The target was an HTH merR-type domain-containing protein.

Target sequence: MYRIGQLAELANVSRRTIDYYTQLGMLNYEKTGSRYRYYTEDALNRLQMINRYKEQNMPLNEIKKRLQVWKQTTVDSEQVLLMVDKLSADLKELENELMELKPLLNQLDEQQVSFAVKQLSVRSSSLLSIIAMLA

Starting minibinder: GPPEGPEGRAAQREAERRLERLIERLLRFQIARIQVLVLARRYAREQGEEVMRRPFEELRELARKVRDFADQFLGVAKEYEARRAQ

Computed backbone of the complex, before any changes:
Amino acid sequence: MYRIGQLAELANVSRRTIDYYTQLGMLNYEKTGSRYRYYTEDALNRLQMINRYKEQNMPLNEIKKRLQVWKQTTVDSEQVLLMVDKLSADLKELENELMELKPLLNQLDEQQVSFAVKQLSVRSSSLLSIIAMLA
Amino acid sequence: GPPEGPEGRAAQREAERRLERLIERLLRFQIARIQVLVLARRYAREQGEEVMRRPFEELRELARKVRDFADQFLGVAKEYEARRAQ
Repeated sequence: MYRIGQLAELANVSRRTIDYYTQLGMLNYEKTGSRYRYYTEDALNRLQMINRYKEQNMPLNEIKKRLQVWKQTTVDSEQVLLMVDKLSADLKELENELMELKPLLNQLDEQQVSFAVKQLSVRSSSLLSIIAMLA
Repeated sequence: GPPEGPEGRAAQREAERRLERLIERLLRFQIARIQVLVLARRYAREQGEEVMRRPFEELRELARKVRDFADQFLGVAKEYEARRAQ
């Protein structure tokens, strides 16, 4: 259980941001005779998902809709394994696309490659952040 | 190497478009992976951790593969940035 200040530190956001998402019904809390709100691990997970969706420039109303769908969906073990199989196939396609891209990068001169690599580095920071969150 | 002038600029633009598409697909992939993990964790809380043991093992293996892919991706960027700095 987290108080709002602890949650803000863990999620690297302001208390005002947490208050705002709470008012929108996107974070759950408990108030057990205390004047302080207590947030659960579910709130931390939701806040981390919200942060990642915002990094992808998703509008807040779309983020809220995705959180509602997640709340209503129930999957069993076999369905999760099928989803993992699909993800594994998708990753294989991404690997193949990266392998195809390398020769195109080799065709560019160093100035052209430097610009393309700079775009990759900027976007890769977001990717690493997402990967680290799920490690 | 690519020619200078209009053909070189066209090759650069094509490489940039493919990089942008690859990055967007990687980000969508990561969002989908997060969604599956959240669903699996929710089910395990409701039904017990044992029912999701194999799915969690598979998700951990997938996370390892994604880290390897990200390292390869960044390795390409670091190689070319090091050449530029020289």

All structures and binding effects below were computed rather than measured, and experiments might disagree.

The first candidate changed the binder's valine 36 to lysine, in helix 1, where valine lay against the target's Met83 and Leu87. It was predicted to bind more weakly than the start, which remained the working design. The pose shifted and lysine found no steady partner, probably because its charge suited those nonpolar neighbours poorly.

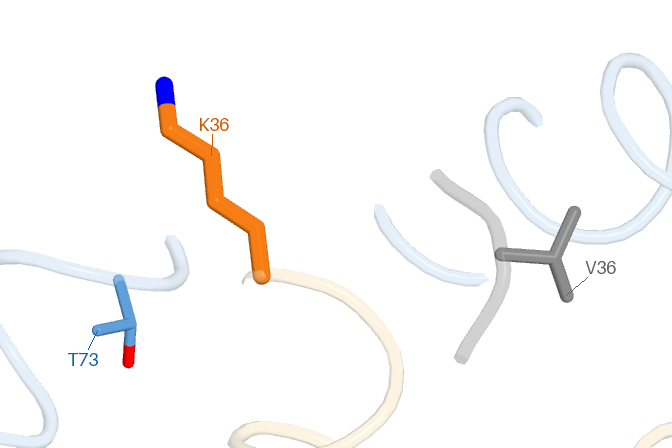
Valine 36 to lysine, with the old side chain gray, the new one orange and target Thr73 blue. Here and below, any dashes link polar atoms that lie close in one sampled model; the text counts only contacts that most of the models share.

Proline 55 to isoleucine replaced a helix 2 residue nestled against target Ser77, Val80 and Leu81. This scored far below the working design. No reliable pose emerged, so the idea that proline's compact ring or backbone geometry was needed remained a guess.

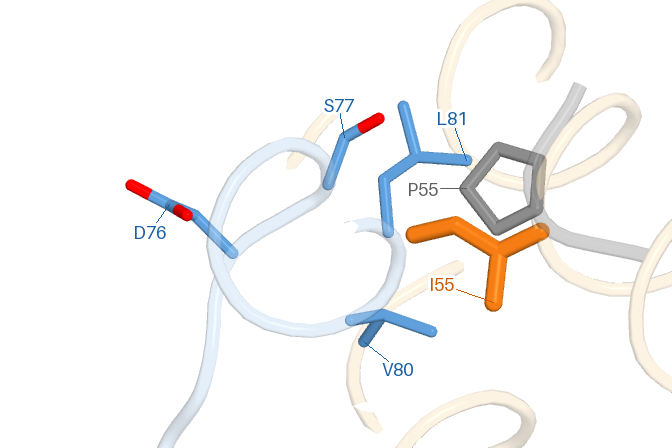
Proline 55 to isoleucine, laid onto the earlier pose beside target Ser77, Val80 and Leu81.

Glutamine 35 to valine altered a helix 1 residue that only grazed target Trp70. The substitution was predicted to impair binding severely. The binder could not be placed with confidence, and so faint a contact did not explain the loss; valine's lower helix propensity may have contributed.

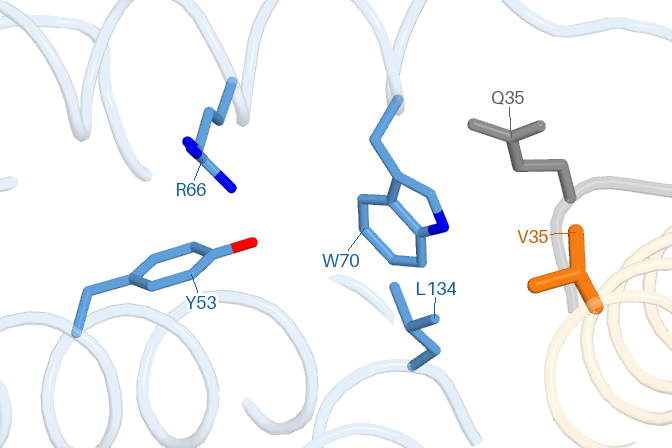
Glutamine 35 to valine, with target Tyr53, Arg66, Trp70 and Leu134.

Leucine 39 to asparagine came with phenylalanine 69 to methionine. The leucine touched target Val75, while the helix 2 ring covered target Leu91, Leu94, Glu95 and Leu98. Together they were expected to hurt. Asparagine still reached Val75, but methionine lost Leu91. Thinner coverage of the leucines was a plausible cause, though neither substitution was tested alone.

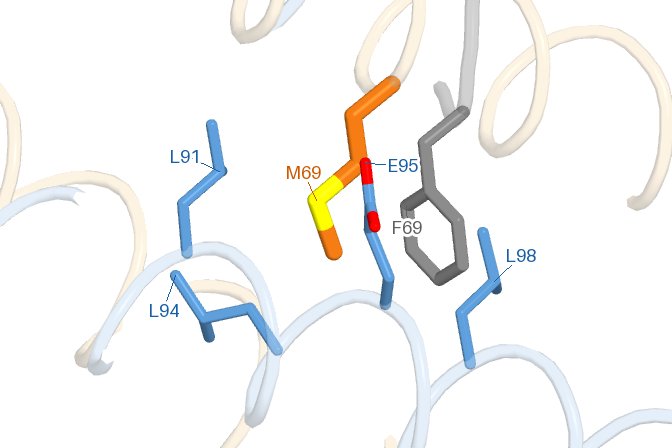
Phenylalanine 69 to methionine, with target Leu91, Leu94, Glu95 and Leu98.

The next candidate combined glutamate 16 to phenylalanine and valine 38 to arginine, both in helix 1. Glutamate rested on target Phe115, and valine had no consistent partner. The pair was predicted to improve binding and entered the working design. In a shifted pose, the new ring met target Leu108, Gln112 and Phe115, while arginine brushed target Met133. Broader nonpolar packing may have helped, but the credit could not be divided.

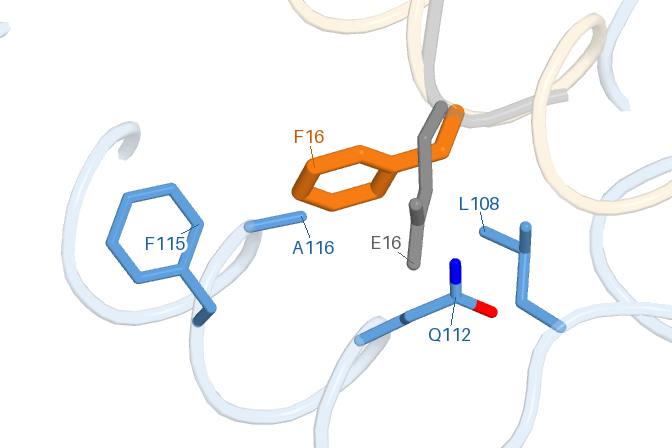
Glutamate 16 to phenylalanine, with target Leu108, Gln112, Phe115 and Ala116.

Phenylalanine 16 to proline then took that ring away from target Leu108, Gln112 and Phe115. The candidate scored about level with the working design and was not kept. The pose moved again, with proline against target Leu108, Phe115 and Ala116, suggesting that this patch did not require an aromatic partner.

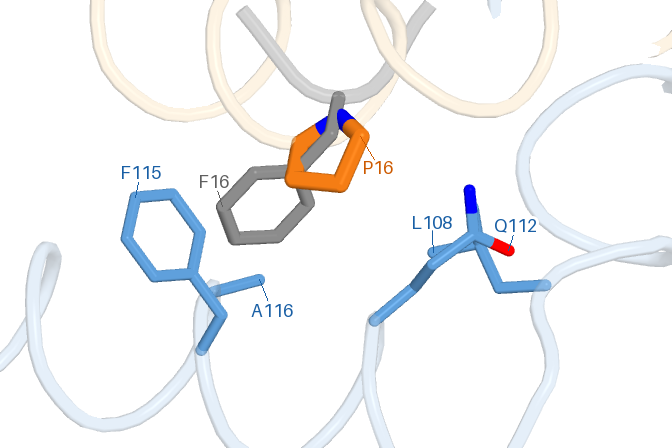
Phenylalanine 16 to proline, with target Leu108, Gln112, Phe115 and Ala116.

Glutamate 20 to methionine and leucine 26 to phenylalanine changed helix 1 residues that scarcely reached target Phe115 and Leu94, respectively. This candidate was predicted to bind far more tightly and became the working design. Methionine lay along target Phe115, Ala116 and Gln119, and phenylalanine bridged target Leu94 and Leu120. Either or both may have filled loosely packed space with nonpolar surface.

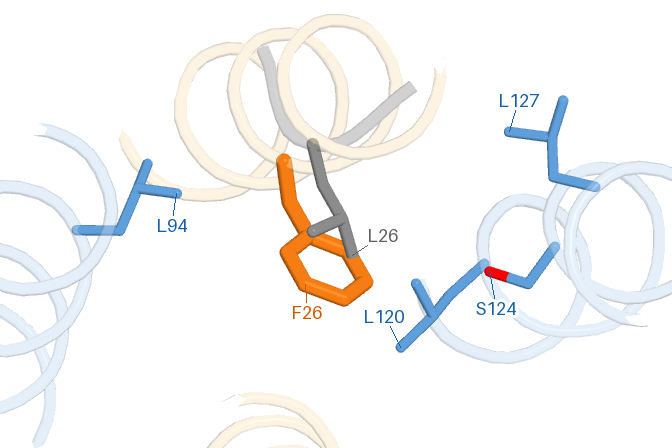
Leucine 26 to phenylalanine, with target Leu94, Leu120, Ser124 and Leu127.

Tyrosine 80 to alanine shortened a helix 2 side chain that hydrogen-bonded to the backbone of target Leu108 and leaned on that residue, Asp109, Glu110 and Val113. Predicted binding hardly changed, and tyrosine stayed. Alanine only skimmed target Leu105, so the tyrosine's contacts apparently added little overall.

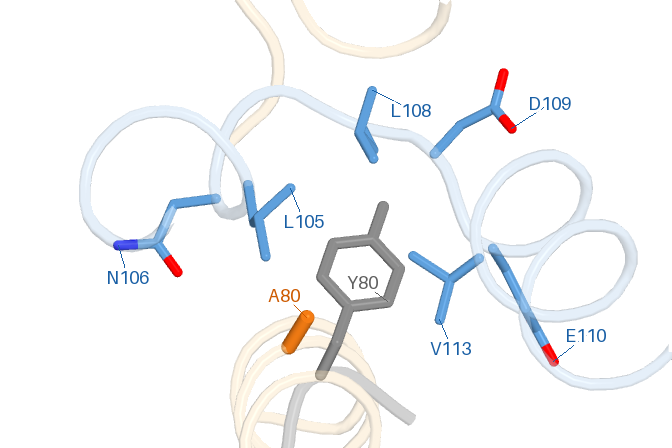
Tyrosine 80 to alanine, with target Leu105, Leu108, Asp109, Glu110 and Val113.

In helix 1, alanine 11 to glycine accompanied phenylalanine 29 to leucine. Alanine grazed target Gln107, whereas the ring sat among target Leu87, Asp90, Leu91 and Leu94. The result scored below the working design. Glycine still grazed Gln107, but leucine held only Asp90 and Leu91. The smaller side chain probably underfilled the site, although glycine could also have loosened the helix.

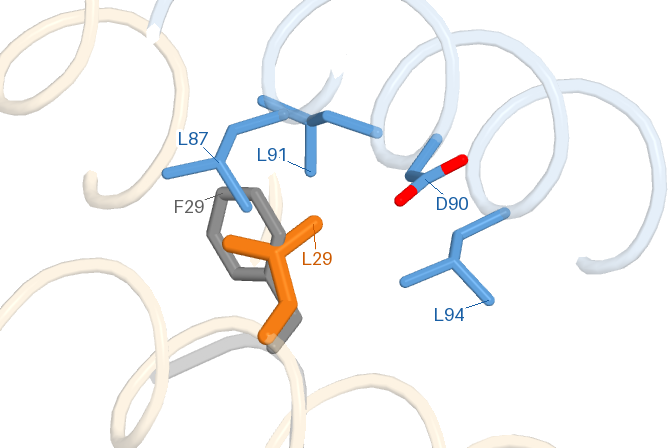
Phenylalanine 29 to leucine, with target Leu87, Asp90, Leu91 and Leu94.

Another candidate paired phenylalanine 29 to tyrosine, at that same site, with leucine 19 to phenylalanine, where leucine met target Leu101, Leu105 and Ala116. It was predicted to bind more weakly. Tyrosine kept the ring's contacts and added a hydrogen bond to the backbone of target Leu87. Binder Phe19 traded target Leu101 for Leu108, and binder Phe26 lost target Leu94 and Leu120. Extra bulk at either position may have disturbed nearby packing.

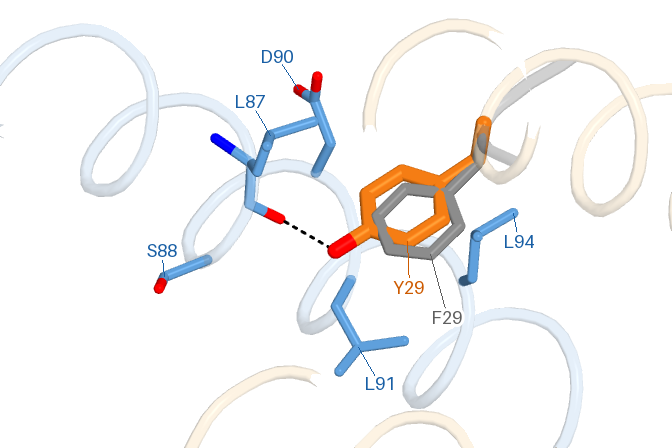
Phenylalanine 29 to tyrosine, with target Leu87, Asp90, Leu91 and Leu94.

Leucine 22 to isoleucine was tried with arginine 84 to phenylalanine. The helix 1 leucine contacted target Leu94, Glu97 and Leu98, and the helix 2 arginine just reached target Glu110. These substitutions were expected to hurt and were dropped. Isoleucine met target Glu97 and Leu101, and phenylalanine met target Asp109 and Glu110. Branching closer to the backbone perhaps cost position 22 its fit against the original leucines.

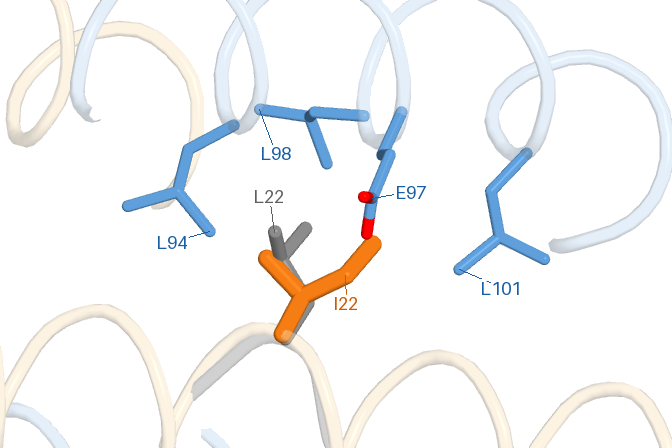
Leucine 22 to isoleucine, with target Leu94, Glu97, Leu98 and Leu101.

Arginine 84 to histidine changed only the residue lightly touching target Glu110. It scored about the same, so arginine remained. Histidine made no lasting contact, consistent with a peripheral position.

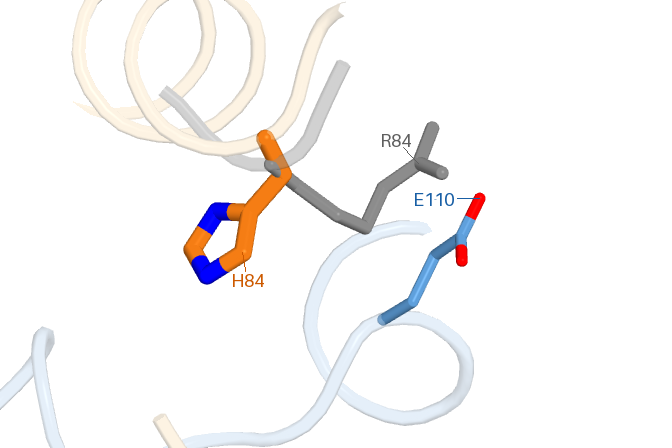
Arginine 84 to histidine, with target Glu110.

Valine 36 to isoleucine, against target Met83 and Leu87, was combined with tyrosine 80 to valine, against target Leu108, Asp109, Glu110 and Val113. The pair was expected neither to help nor to hurt and was not adopted. Isoleucine preserved both contacts, while the new valine kept only Val113. Position 36 seemed to accept a slightly larger nonpolar group.

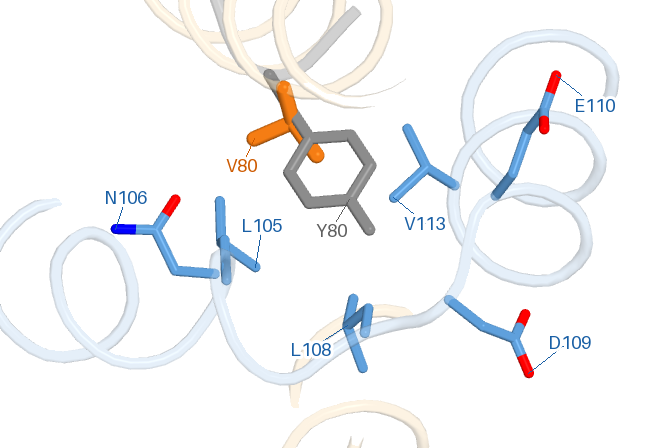
Tyrosine 80 to valine, with target Leu108, Asp109, Glu110 and Val113.

Glutamine 30 to leucine altered a helix 1 residue in faint contact with target Leu127, Leu128 and Ile131. Predicted binding was essentially unchanged, and glutamine stayed. Leucine settled against target Ser124, Leu127 and Leu128, but contacts lost near the binder's C-terminus may have offset any gain.

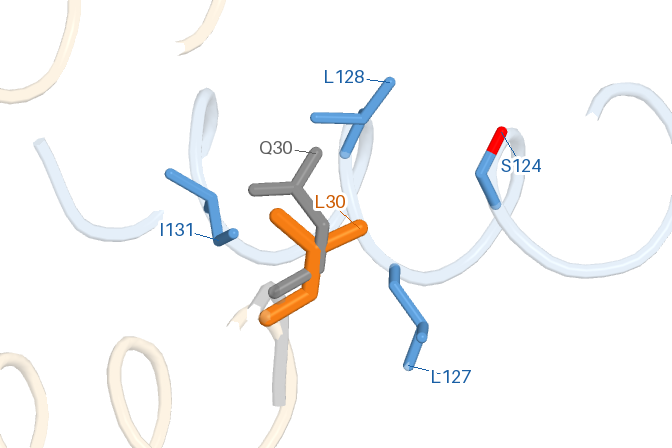
Glutamine 30 to leucine, with target Ser124, Leu127, Leu128 and Ile131.

One helical turn along, arginine 33 to valine replaced a residue lying against target Leu87 and Ile131. This scored above the working design and was carried forward. Valine kept both partners, and binder Gln30 gained a hydrogen bond to target Ser124. A compact, uncharged side chain probably suited this hydrophobic spot better, since burying a charge is costly.

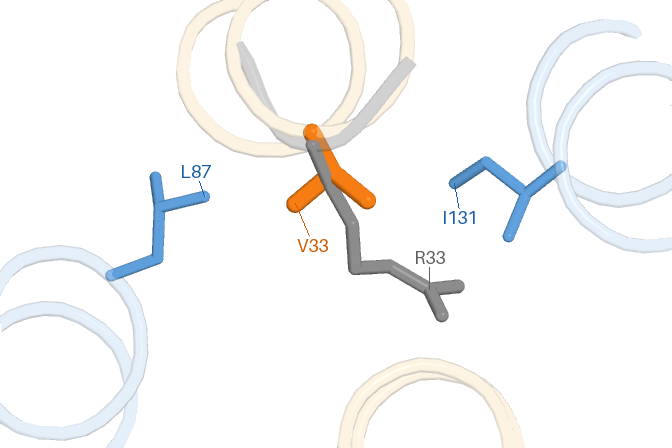
Arginine 33 to valine, with target Leu87 and Ile131.

Tyrosine 43 to alanine came with tyrosine 80 to alanine. The former touched target Asp76 and Val80 and hydrogen-bonded to Gln79; the latter now touched target Leu105 and Asn106 and bonded to the Lys102 backbone. The candidate scored on a par with the working design, which kept both tyrosines. Binder Ala43 brushed target Val75, and binder Ala80 retained Leu105. New contacts elsewhere on helix 1 may have compensated.

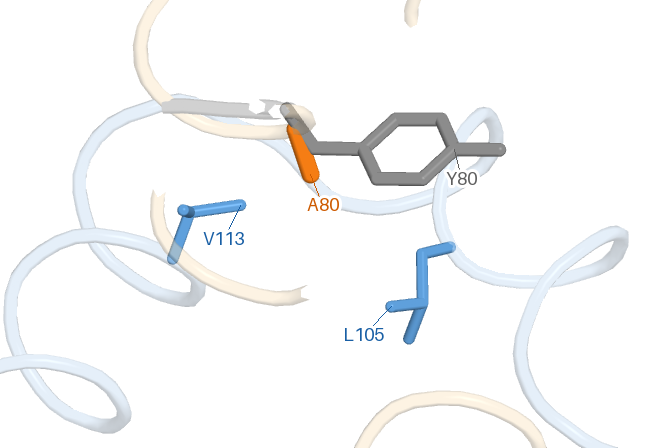
Tyrosine 80 to alanine, with target Leu105 and Val113.

Leucine 37 to phenylalanine was paired with glutamine 72 to serine. The helix 1 leucine met target Ile131, Leu134 and Ala135, and the helix 2 glutamine met target Leu98. Little change in binding was predicted, and neither was kept. Phenylalanine lost Ile131 and serine barely reached Leu98, suggesting some tolerance at these positions.

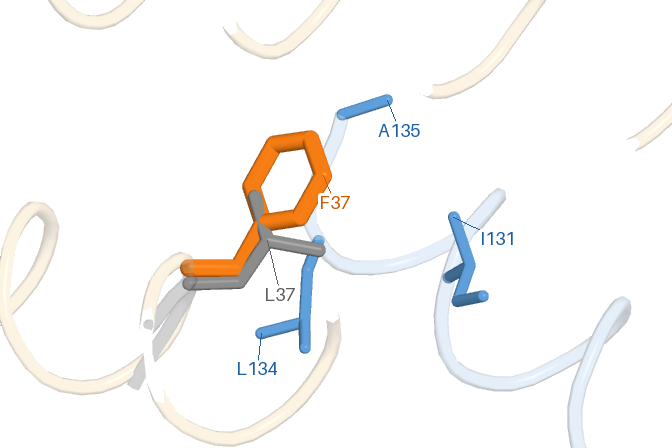
Leucine 37 to phenylalanine, with target Ile131, Leu134 and Ala135.

The best design overall carried glutamate 16 to phenylalanine, glutamate 20 to methionine, leucine 26 to phenylalanine, arginine 33 to valine and valine 38 to arginine. It was predicted to bind far more tightly than the start, with a confidently modelled interface.

Final sequence: GPPEGPEGRAAQREAFRRLMRLIERFLRFQIAVIQVLRLARRYAREQGEEVMRRPFEELRELARKVRDFADQFLGVAKEYEARRAQ

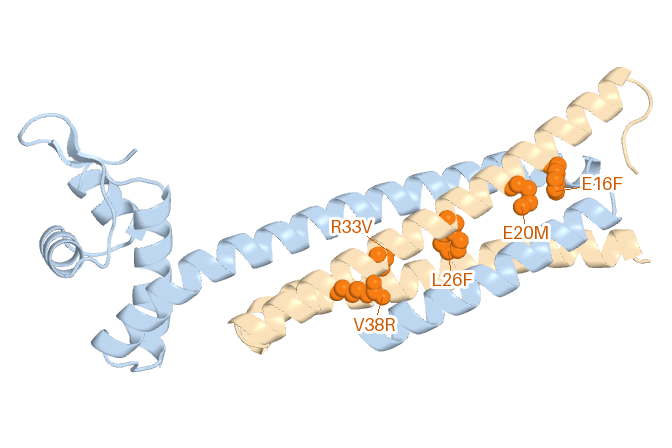
The final complex, with the target pale blue, the binder pale orange and side chains that differ from the start as orange spheres.

The predictions favored a long nonpolar face on binder helix 1, matched to the target's leucine-rich helices. That meant nonpolar residues at binder positions 16 and 20 near target Phe115, leucines at 19 and 22, phenylalanines at 26 and 29, and compact aliphatic groups at 33 and 36 beside target Leu87. On helix 2, they favored keeping binder Pro55 and Phe69. Of the gains, only valine at 33 was isolated, so preferences drawn from paired substitutions were less certain. Binder positions 80 and 84 tolerated smaller residues.

The predictions argued against positive charge at binder positions 33 and 36, isoleucine at 55 and valine at 35, even though the original glutamine at 35 hardly touched the target. More tentatively, they disfavored replacing the rings at 29 and 69 with smaller side chains, or enlarging 19 and 29 together.